Redesigning a nanobody against a Martelella nitrate reductase

The target, possibly a single domain of the enzyme: MSHSFINPLAPRGHNIVNAASSIKEWTRAALSLDDSDIVSVNELACHLPGCPPKEAVILVMSGSGSVRKISIHKAIVDVRACDLCAALEVSQP

The starting nanobody: QVQLQESGGGLVQAGGSLRLSCAVSGISLTRIVTYWYRQAPGKQRELVAIITKHGGTDYADSAKGRFTISRDNTKNTVYLQMDNLKPEDTAVYYCNARKYFDTYWGQGTQVTVSS

Backbone model:
Amino acid sequence: MSHSFINPLAPRGHNIVNAASSIKEWTRAALSLDDSDIVSVNELACHLPGCPPKEAVILVMSGSGSVRKISIHKAIVDVRACDLCAALEVSQP
Amino acid sequence: QVQLQESGGGLVQAGGSLRLSCAVSGISLTRIVTYWYRQAPGKQRELVAIITKHGGTDYADSAKGRFTISRDNTKNTVYLQMDNLKPEDTAVYYCNARKYFDTYWGQGTQVTVSS
Repeated sequence: MSHSFINPLAPRGHNIVNAASSIKEWTRAALSLDDSDIVSVNELACHLPGCPPKEAVILVMSGSGSVRKISIHKAIVDVRACDLCAALEVSQP
Repeated sequence: QVQLQESGGGLVQAGGSLRLSCAVSGISLTRIVTYWYRQAPGKQRELVAIITKHGGTDYADSAKGRFTISRDNTKNTVYLQMDNLKPEDTAVYYCNARKYFDTYWGQGTQVTVSS
């Protein structure tokens, strides 16, 4: 199976499923993931004052059982590949 | 131990070209994703180009059409060909490699474009 890099500026559908699939592919490429690694993309909404209204949460579950989280303060449909790269710099301890 | 060493920077006139190299030791290019970043004085570091472990490439809007990322797996070296250089391309250019959540940085190479 080919793991090609997806152009983040290409037109995509307006539904959350297509956007989530793109984020999964970008994540696999950006982190050099293997087929045994699992990527989950979910969107959280917050209505509290001062809270970001939407958050895309990416979970990366390695074949060894470890779980890592990447958080992007955008709705899934608005996430670009550059947002992922920026979030990876911040999440590094 | 993974190490990255950039080279090929220098002074060039606007409209000119440079080729940057990033020599990687301690890990194969086919197991990592490699990035070129740049940082101009007083600005935040910005992504320029990406090459995936399978050889797929992508570019920031500022680099599209002028810059080309490539690699030579036998030399374990990543390149950034920069054409039609402009004064706003003046920056320290950094090579960055990522394997899973582990990241490695080179020390950077200065590119200066005079008008």

The starting site covers target A30 and L31 in a helix, the following S32–D34 loop, a strand surface including V60, R68 and I70, and also F5 and L88. Replacements are always in the binder, and numbering runs sequentially along each chain, with no antibody scheme. All structures and binding changes here come from a computer model's assessment of predicted interfaces, not from measurement. Each mutant is built on and compared with the incumbent, the best design so far.

1. What does T52F+K53H+H54E do to CDR2? T52 rests against target F5, K53 hydrogen-bonds to the target loop and salt-bridges to its D34, and H54 has no regular partner. Prediction: the mutant ranks worse and cannot be placed reliably. Losing the positive charge and adding a negative one near target D34 may be unfavorable.

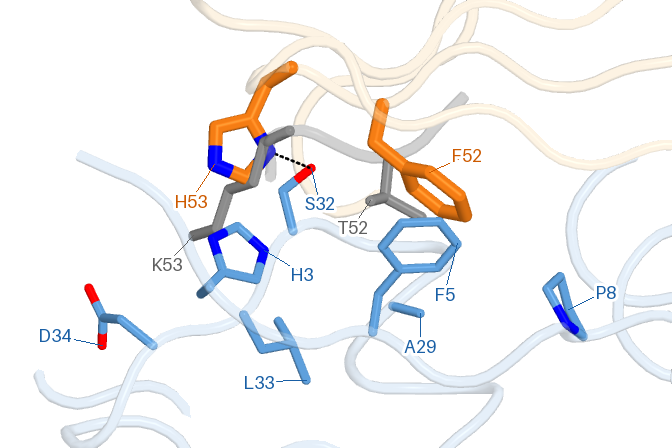
K53H and T52F near target F5, S32 and D34, with old side chains gray, new ones orange and target residues blue. The close-ups each come from a single predicted structure, whose polar contacts are dashed; the description keeps to bonds found in a majority of the models.

2. How does V33A+Y100F fare? V33 in CDR1 touches target A30; Y100 in CDR3 lies against target L33, V60, S62 and R68 and hydrogen-bonds to S66. Prediction: it ranks far better and becomes the incumbent. The binder shifts, both positions keep their backbone hydrogen bonds, and F100 contacts target V60, S62, S66 and R68. Trimming may let the binder settle better, though neither replacement is tested alone.

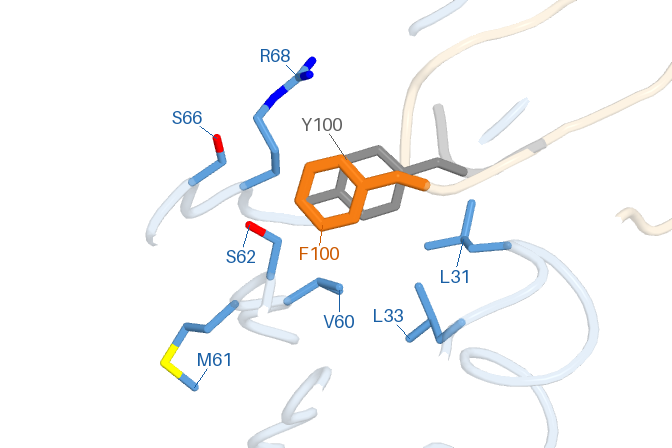
Y100F with target L31, V60, S66 and R68.

3. What about T52M+K53R+H54G? T52 now grazes target A29, K53 still pairs with target D34, and H54 remains free. Prediction: the modelled interaction gets weaker. M52 settles against A29, but R53 lacks the salt bridge, a possible cost.

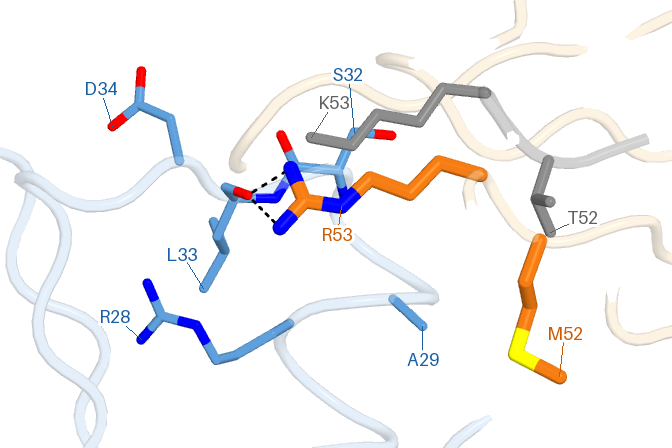
K53R and T52M with target A29, S32 and D34.

4. And S28D+K53R+D58Y? Of these positions, only K53 consistently engages the target, at its loop. Prediction: the ranking is essentially unchanged, and the incumbent stays. R53 preserves the salt bridge to target D34, while D28 and Y58 find no lasting partners.

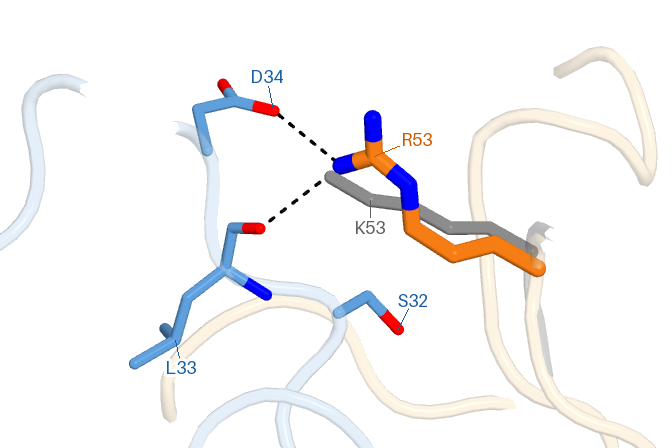
K53R with target S32, L33 and D34.

5. What follows from R31A+A33M+R98Y? R31 skims target S32, A33 and R98 make backbone hydrogen bonds to it, and R98 also touches target L88. Prediction: the mutant falls far behind, with no dependable binding mode. Methionine may crowd position 33, but removing the arginines could also matter.

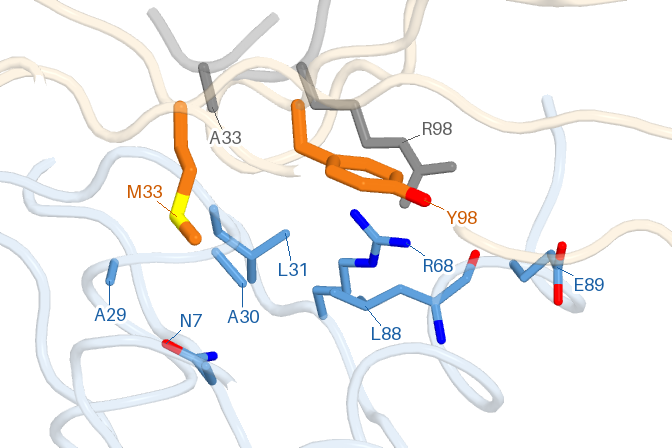
R98Y and A33M near target A30, L31 and L88.

6. How does Y35W+K53R+F100G compare? Y35 hydrogen-bonds to the backbone of target A30, K53 holds the target loop, and F100 covers the strands. Prediction: it ranks far worse, and its placement is uncertain. Since K53R was tolerated in mutant 4, suspicion falls on losing the tyrosine hydroxyl or the phenyl ring.

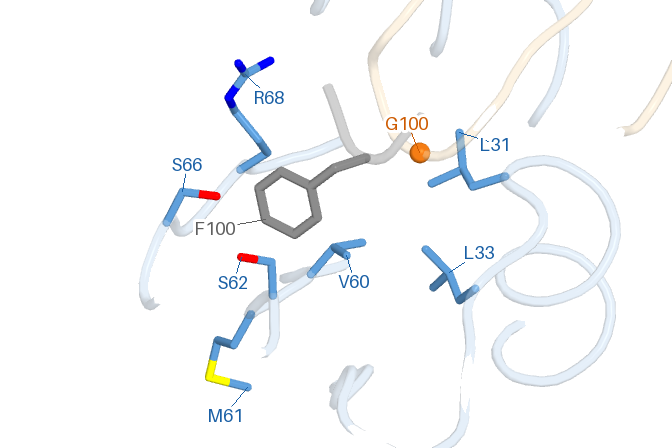
F100G with target L31, V60 and R68.

7. What happens with I32P+T52I+F101Y? I32 and T52 lightly touch target S32 and A29 respectively; F101 nestles among target L31, V60, R68 and I70. Prediction: the modelled interface deteriorates sharply, leaving no trustworthy arrangement. Proline may distort CDR1, or the added hydroxyl may suit this largely nonpolar patch poorly.

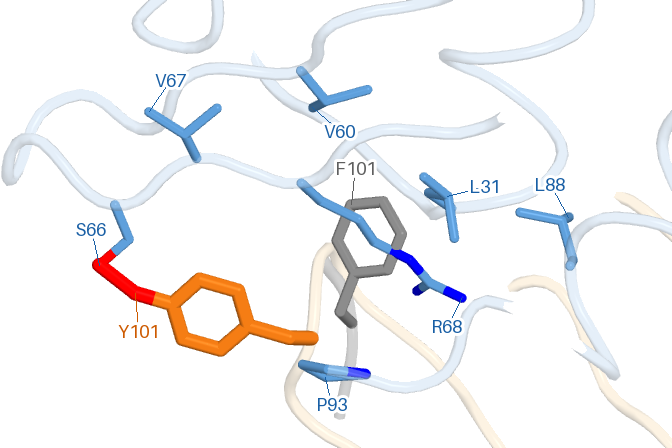
F101Y with target L31, V60 and R68.

8. Consider A33D+R98L: what changes? Both original residues make backbone hydrogen bonds to target S32, and R98 leans on target L88. Prediction: it ranks far worse, with no convincing docked position. Aspartate may put charge into a tight space, while leucine gives up arginine's reach and charge.

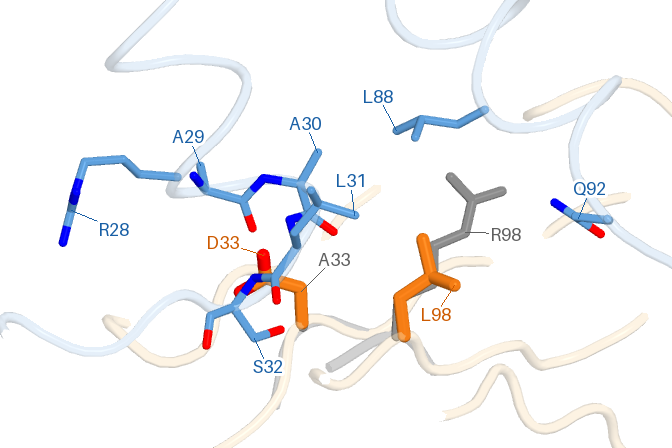
R98L and A33D, with the mutant overlaid on the earlier pose, near target A30, S32 and L88.

9. Where does Y35M+F100G+F101M land? Y35 bonds to target A30, and the two phenylalanines cover target V60, R68 and their neighbors. Prediction: far behind, and the model cannot settle on a complex. Removing three aromatic rings probably strips away too much contact surface.

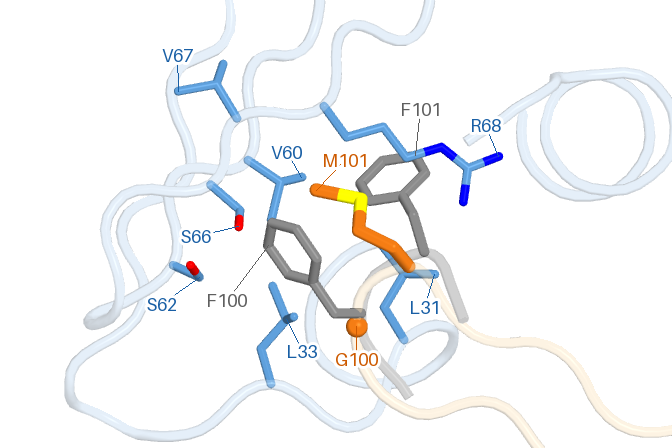
F100G and F101M with target L31, V60 and R68.

10. What does T52M+K53R do with H54 left alone? T52 brushes target A29, and K53 pairs with target D34. Prediction: affinity is lower in the model. M52 again meets A29 and R53 again lacks the salt bridge, so the setback in mutant 3 does not require H54G.

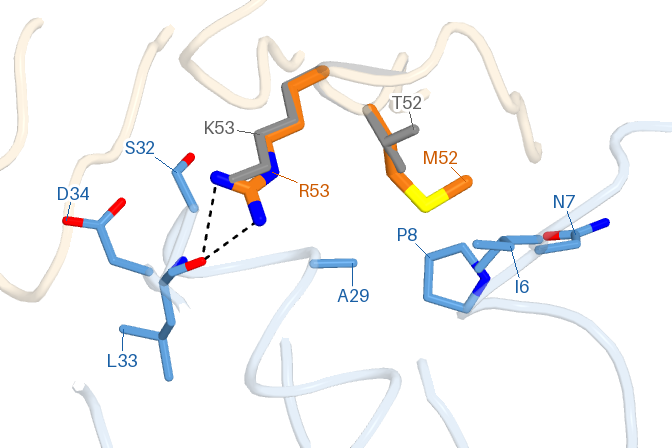
K53R and T52M, with the old binder overlaid on the new pose, near target A29, S32 and D34.

11. How about K53R+D58Y+T103Q? K53 grips the target loop, whereas D58 in CDR2 and T103 in CDR3 have no steady partners. Prediction: it comes out ahead and is the new incumbent. R53 keeps the D34 salt bridge, Y58 lies against target helix residues A81, C82 and C85, and Q103 hydrogen-bonds to target Q92. The broader footprint plausibly helps, but K53R and D58Y brought no gain alongside S28D, so context matters.

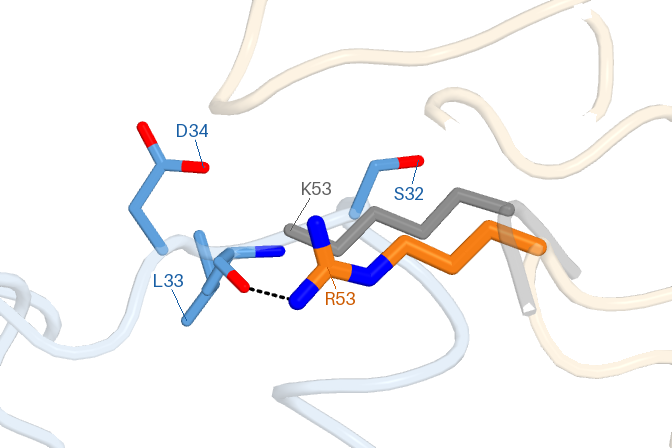
K53R with target S32, L33 and D34.

12. What comes of A33V+F100G? A33 makes a backbone hydrogen bond to target S32; F100 makes one to target L31 and spreads its ring over the strands. Prediction: the modelled interaction gets much weaker. V33 touches target A30 and L31 but loses its bond. G100 keeps the backbone bond and nothing else, suggesting that the ring matters, although valine may share the blame.

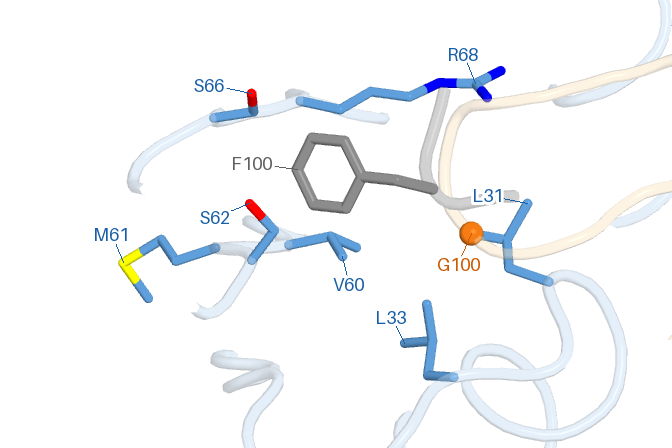
F100G with target L31, V60, S62 and R68.

13. What is the effect of Y58L+K99N? Y58 covers target A81, C82 and C85, while K99 in CDR3 bonds to target S32 and salt-bridges to D34. Prediction: predicted affinity is much lower. L58 retains only A81, N99 makes glancing contacts, and the binder moves, pulling F101 off target L31, V60 and R68. The old pair may brace the binder from opposite sides.

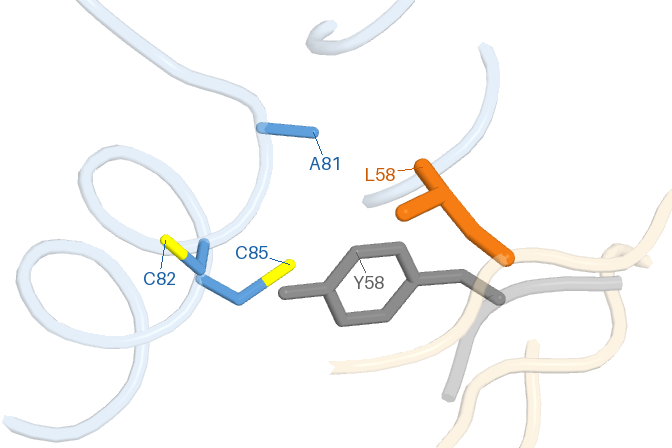
Y58L with target A81, C82 and C85.

14. How is I32M+R98K received? I32 grazes target S32, while R98 makes a backbone hydrogen bond to it and now salt-bridges to target E89. Prediction: the mutant ranks worse. M32 stays marginal, and K98 loses both interactions. Positive charge alone seems insufficient; arginine's longer reach and forked tip may be needed.

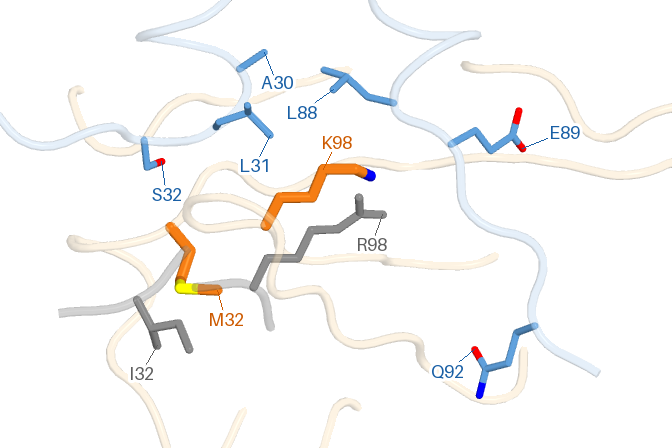
R98K and I32M with target S32, L88 and E89.

15. What does T34I+T52M+T57P bring? T52 rests on target A29; T34 in CDR1 and T57 in CDR2 make no consistent contact. Prediction: the modelled interface improves, and this mutant takes over as incumbent. M52 spans target W26, A29 and A30, a nonpolar helix face suited to its flexible chain. I34 and P57 stay off the target but might shape the loops. T52M appeared in two losing mutants, so any benefit seems to depend on its surroundings.

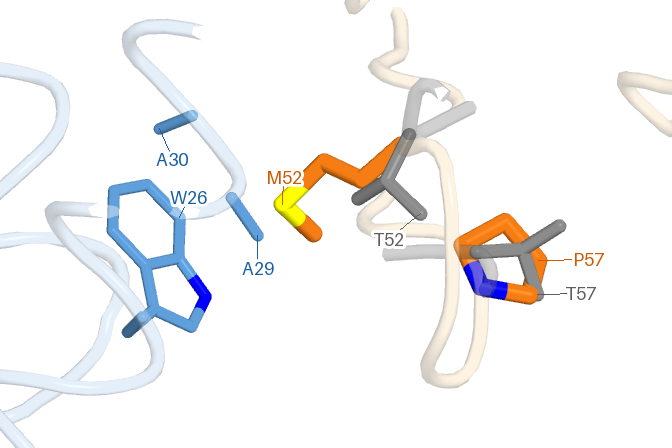
T52M and T57P with target W26, A29 and A30.

16. What happens to CDR3 with R98W+F100H+F101V? R98 engages target L31, S32 and E89, and the phenylalanines lie across the strands. Prediction: it ranks far worse and has no reliable placement. Losing the salt bridge and both phenyl rings probably undermines the loop's hold.

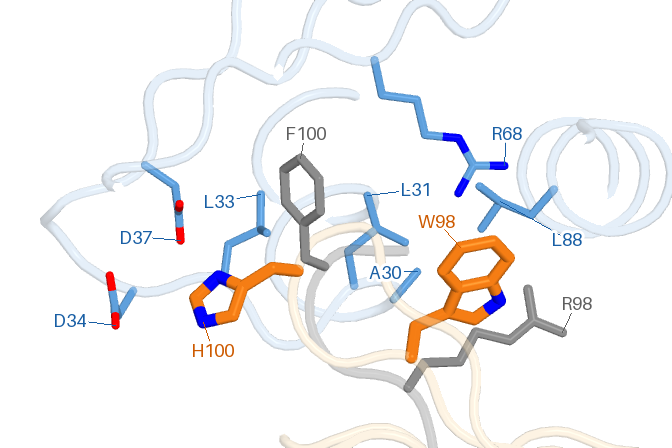
F100H and R98W near target L31, R68 and L88.

17. And R53F+F100R+F101M? R53 now hydrogen-bonds to the backbone of target R28 and L33, while F100 and F101 share target V60 and R68. Prediction: the mutant comes out behind. F53 disengages, R100 turns toward salt bridges with target D34 and D37, and M101 shifts to target S66, V67 and R68. Binder R98 also ends up near the like-charged target R68. The new charge pairs apparently cannot repay these costs.

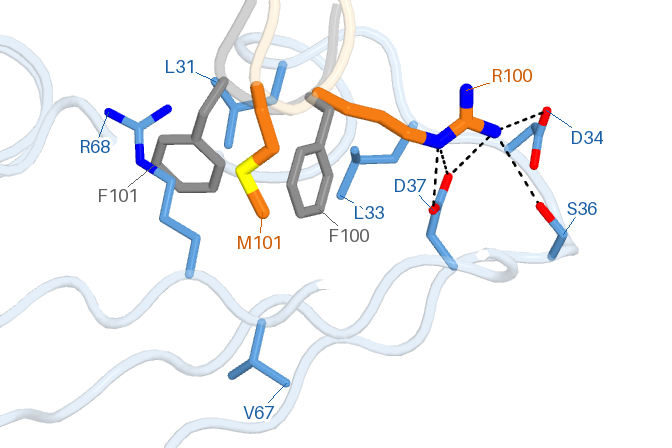
F100R and F101M with target D34, D37 and R68.

18. What does Y35R+F101E do? Y35 bonds to the backbone of target A30, and F101 occupies the patch around target L31, V60 and I70. Prediction: the modelled interface deteriorates greatly. Both new residues make only faint contacts, and binder R98 loses target E89. Charged side chains seem poor substitutes here, even with target E89 and R68 nearby as possible partners.

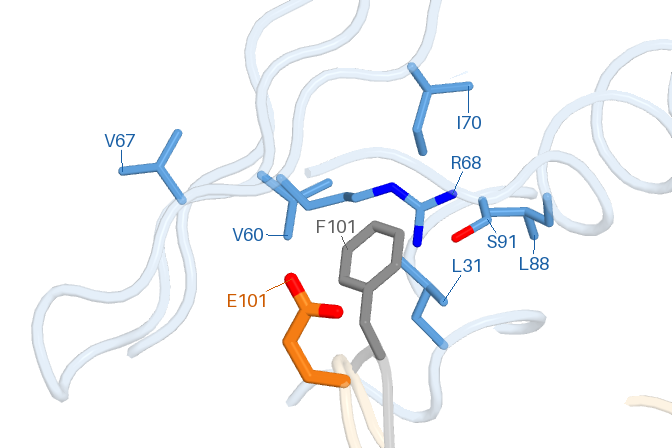
F101E with target L31, V60, R68 and I70.

The best design is mutant 15, which carries V33A+T34I+T52M+K53R+T57P+D58Y+Y100F+T103Q and ranks far better than the start, with a confidently predicted interface.

Its sequence: QVQLQESGGGLVQAGGSLRLSCAVSGISLTRIAIYWYRQAPGKQRELVAIIMRHGGPYYADSAKGRFTISRDNTKNTVYLQMDNLKPEDTAVYYCNARKFFDQYWGQGTQVTVSS

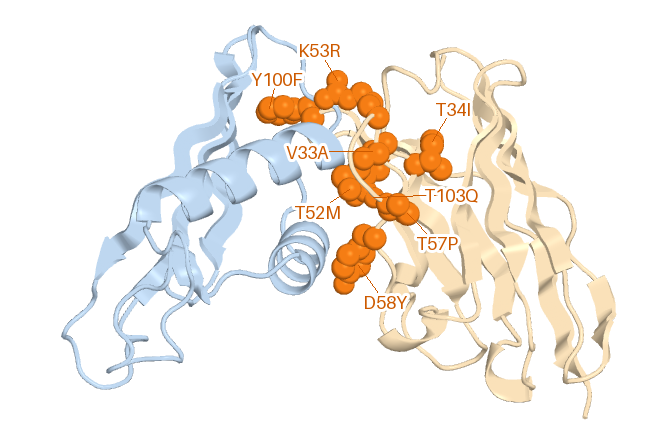
The final complex, with the target pale blue, the binder pale orange and side chains that differ from the start as orange spheres.

What does this target want from a binder? The predictions favor phenylalanines at binder positions 100 and 101, covering target L31 and the strand surface around V60, R68 and I70. Beside them, they favor R98 reaching target E89 and K99 reaching target D34. The target's S32 loop and the helix before it offer hydrogen bonds, served by a small A33, the hydroxyl of Y35 and a long basic residue at 53. In the final setting, binder M52 covers target W26, A29 and A30, and Y58 covers target A81, C82 and C85.

The predictions argue against glycine at 100, charge at either phenylalanine position, larger residues at 33, and replacing Y35 or R98, even the latter with lysine. Every replacement was tested in combination, so these preferences are inferences about side chains working together.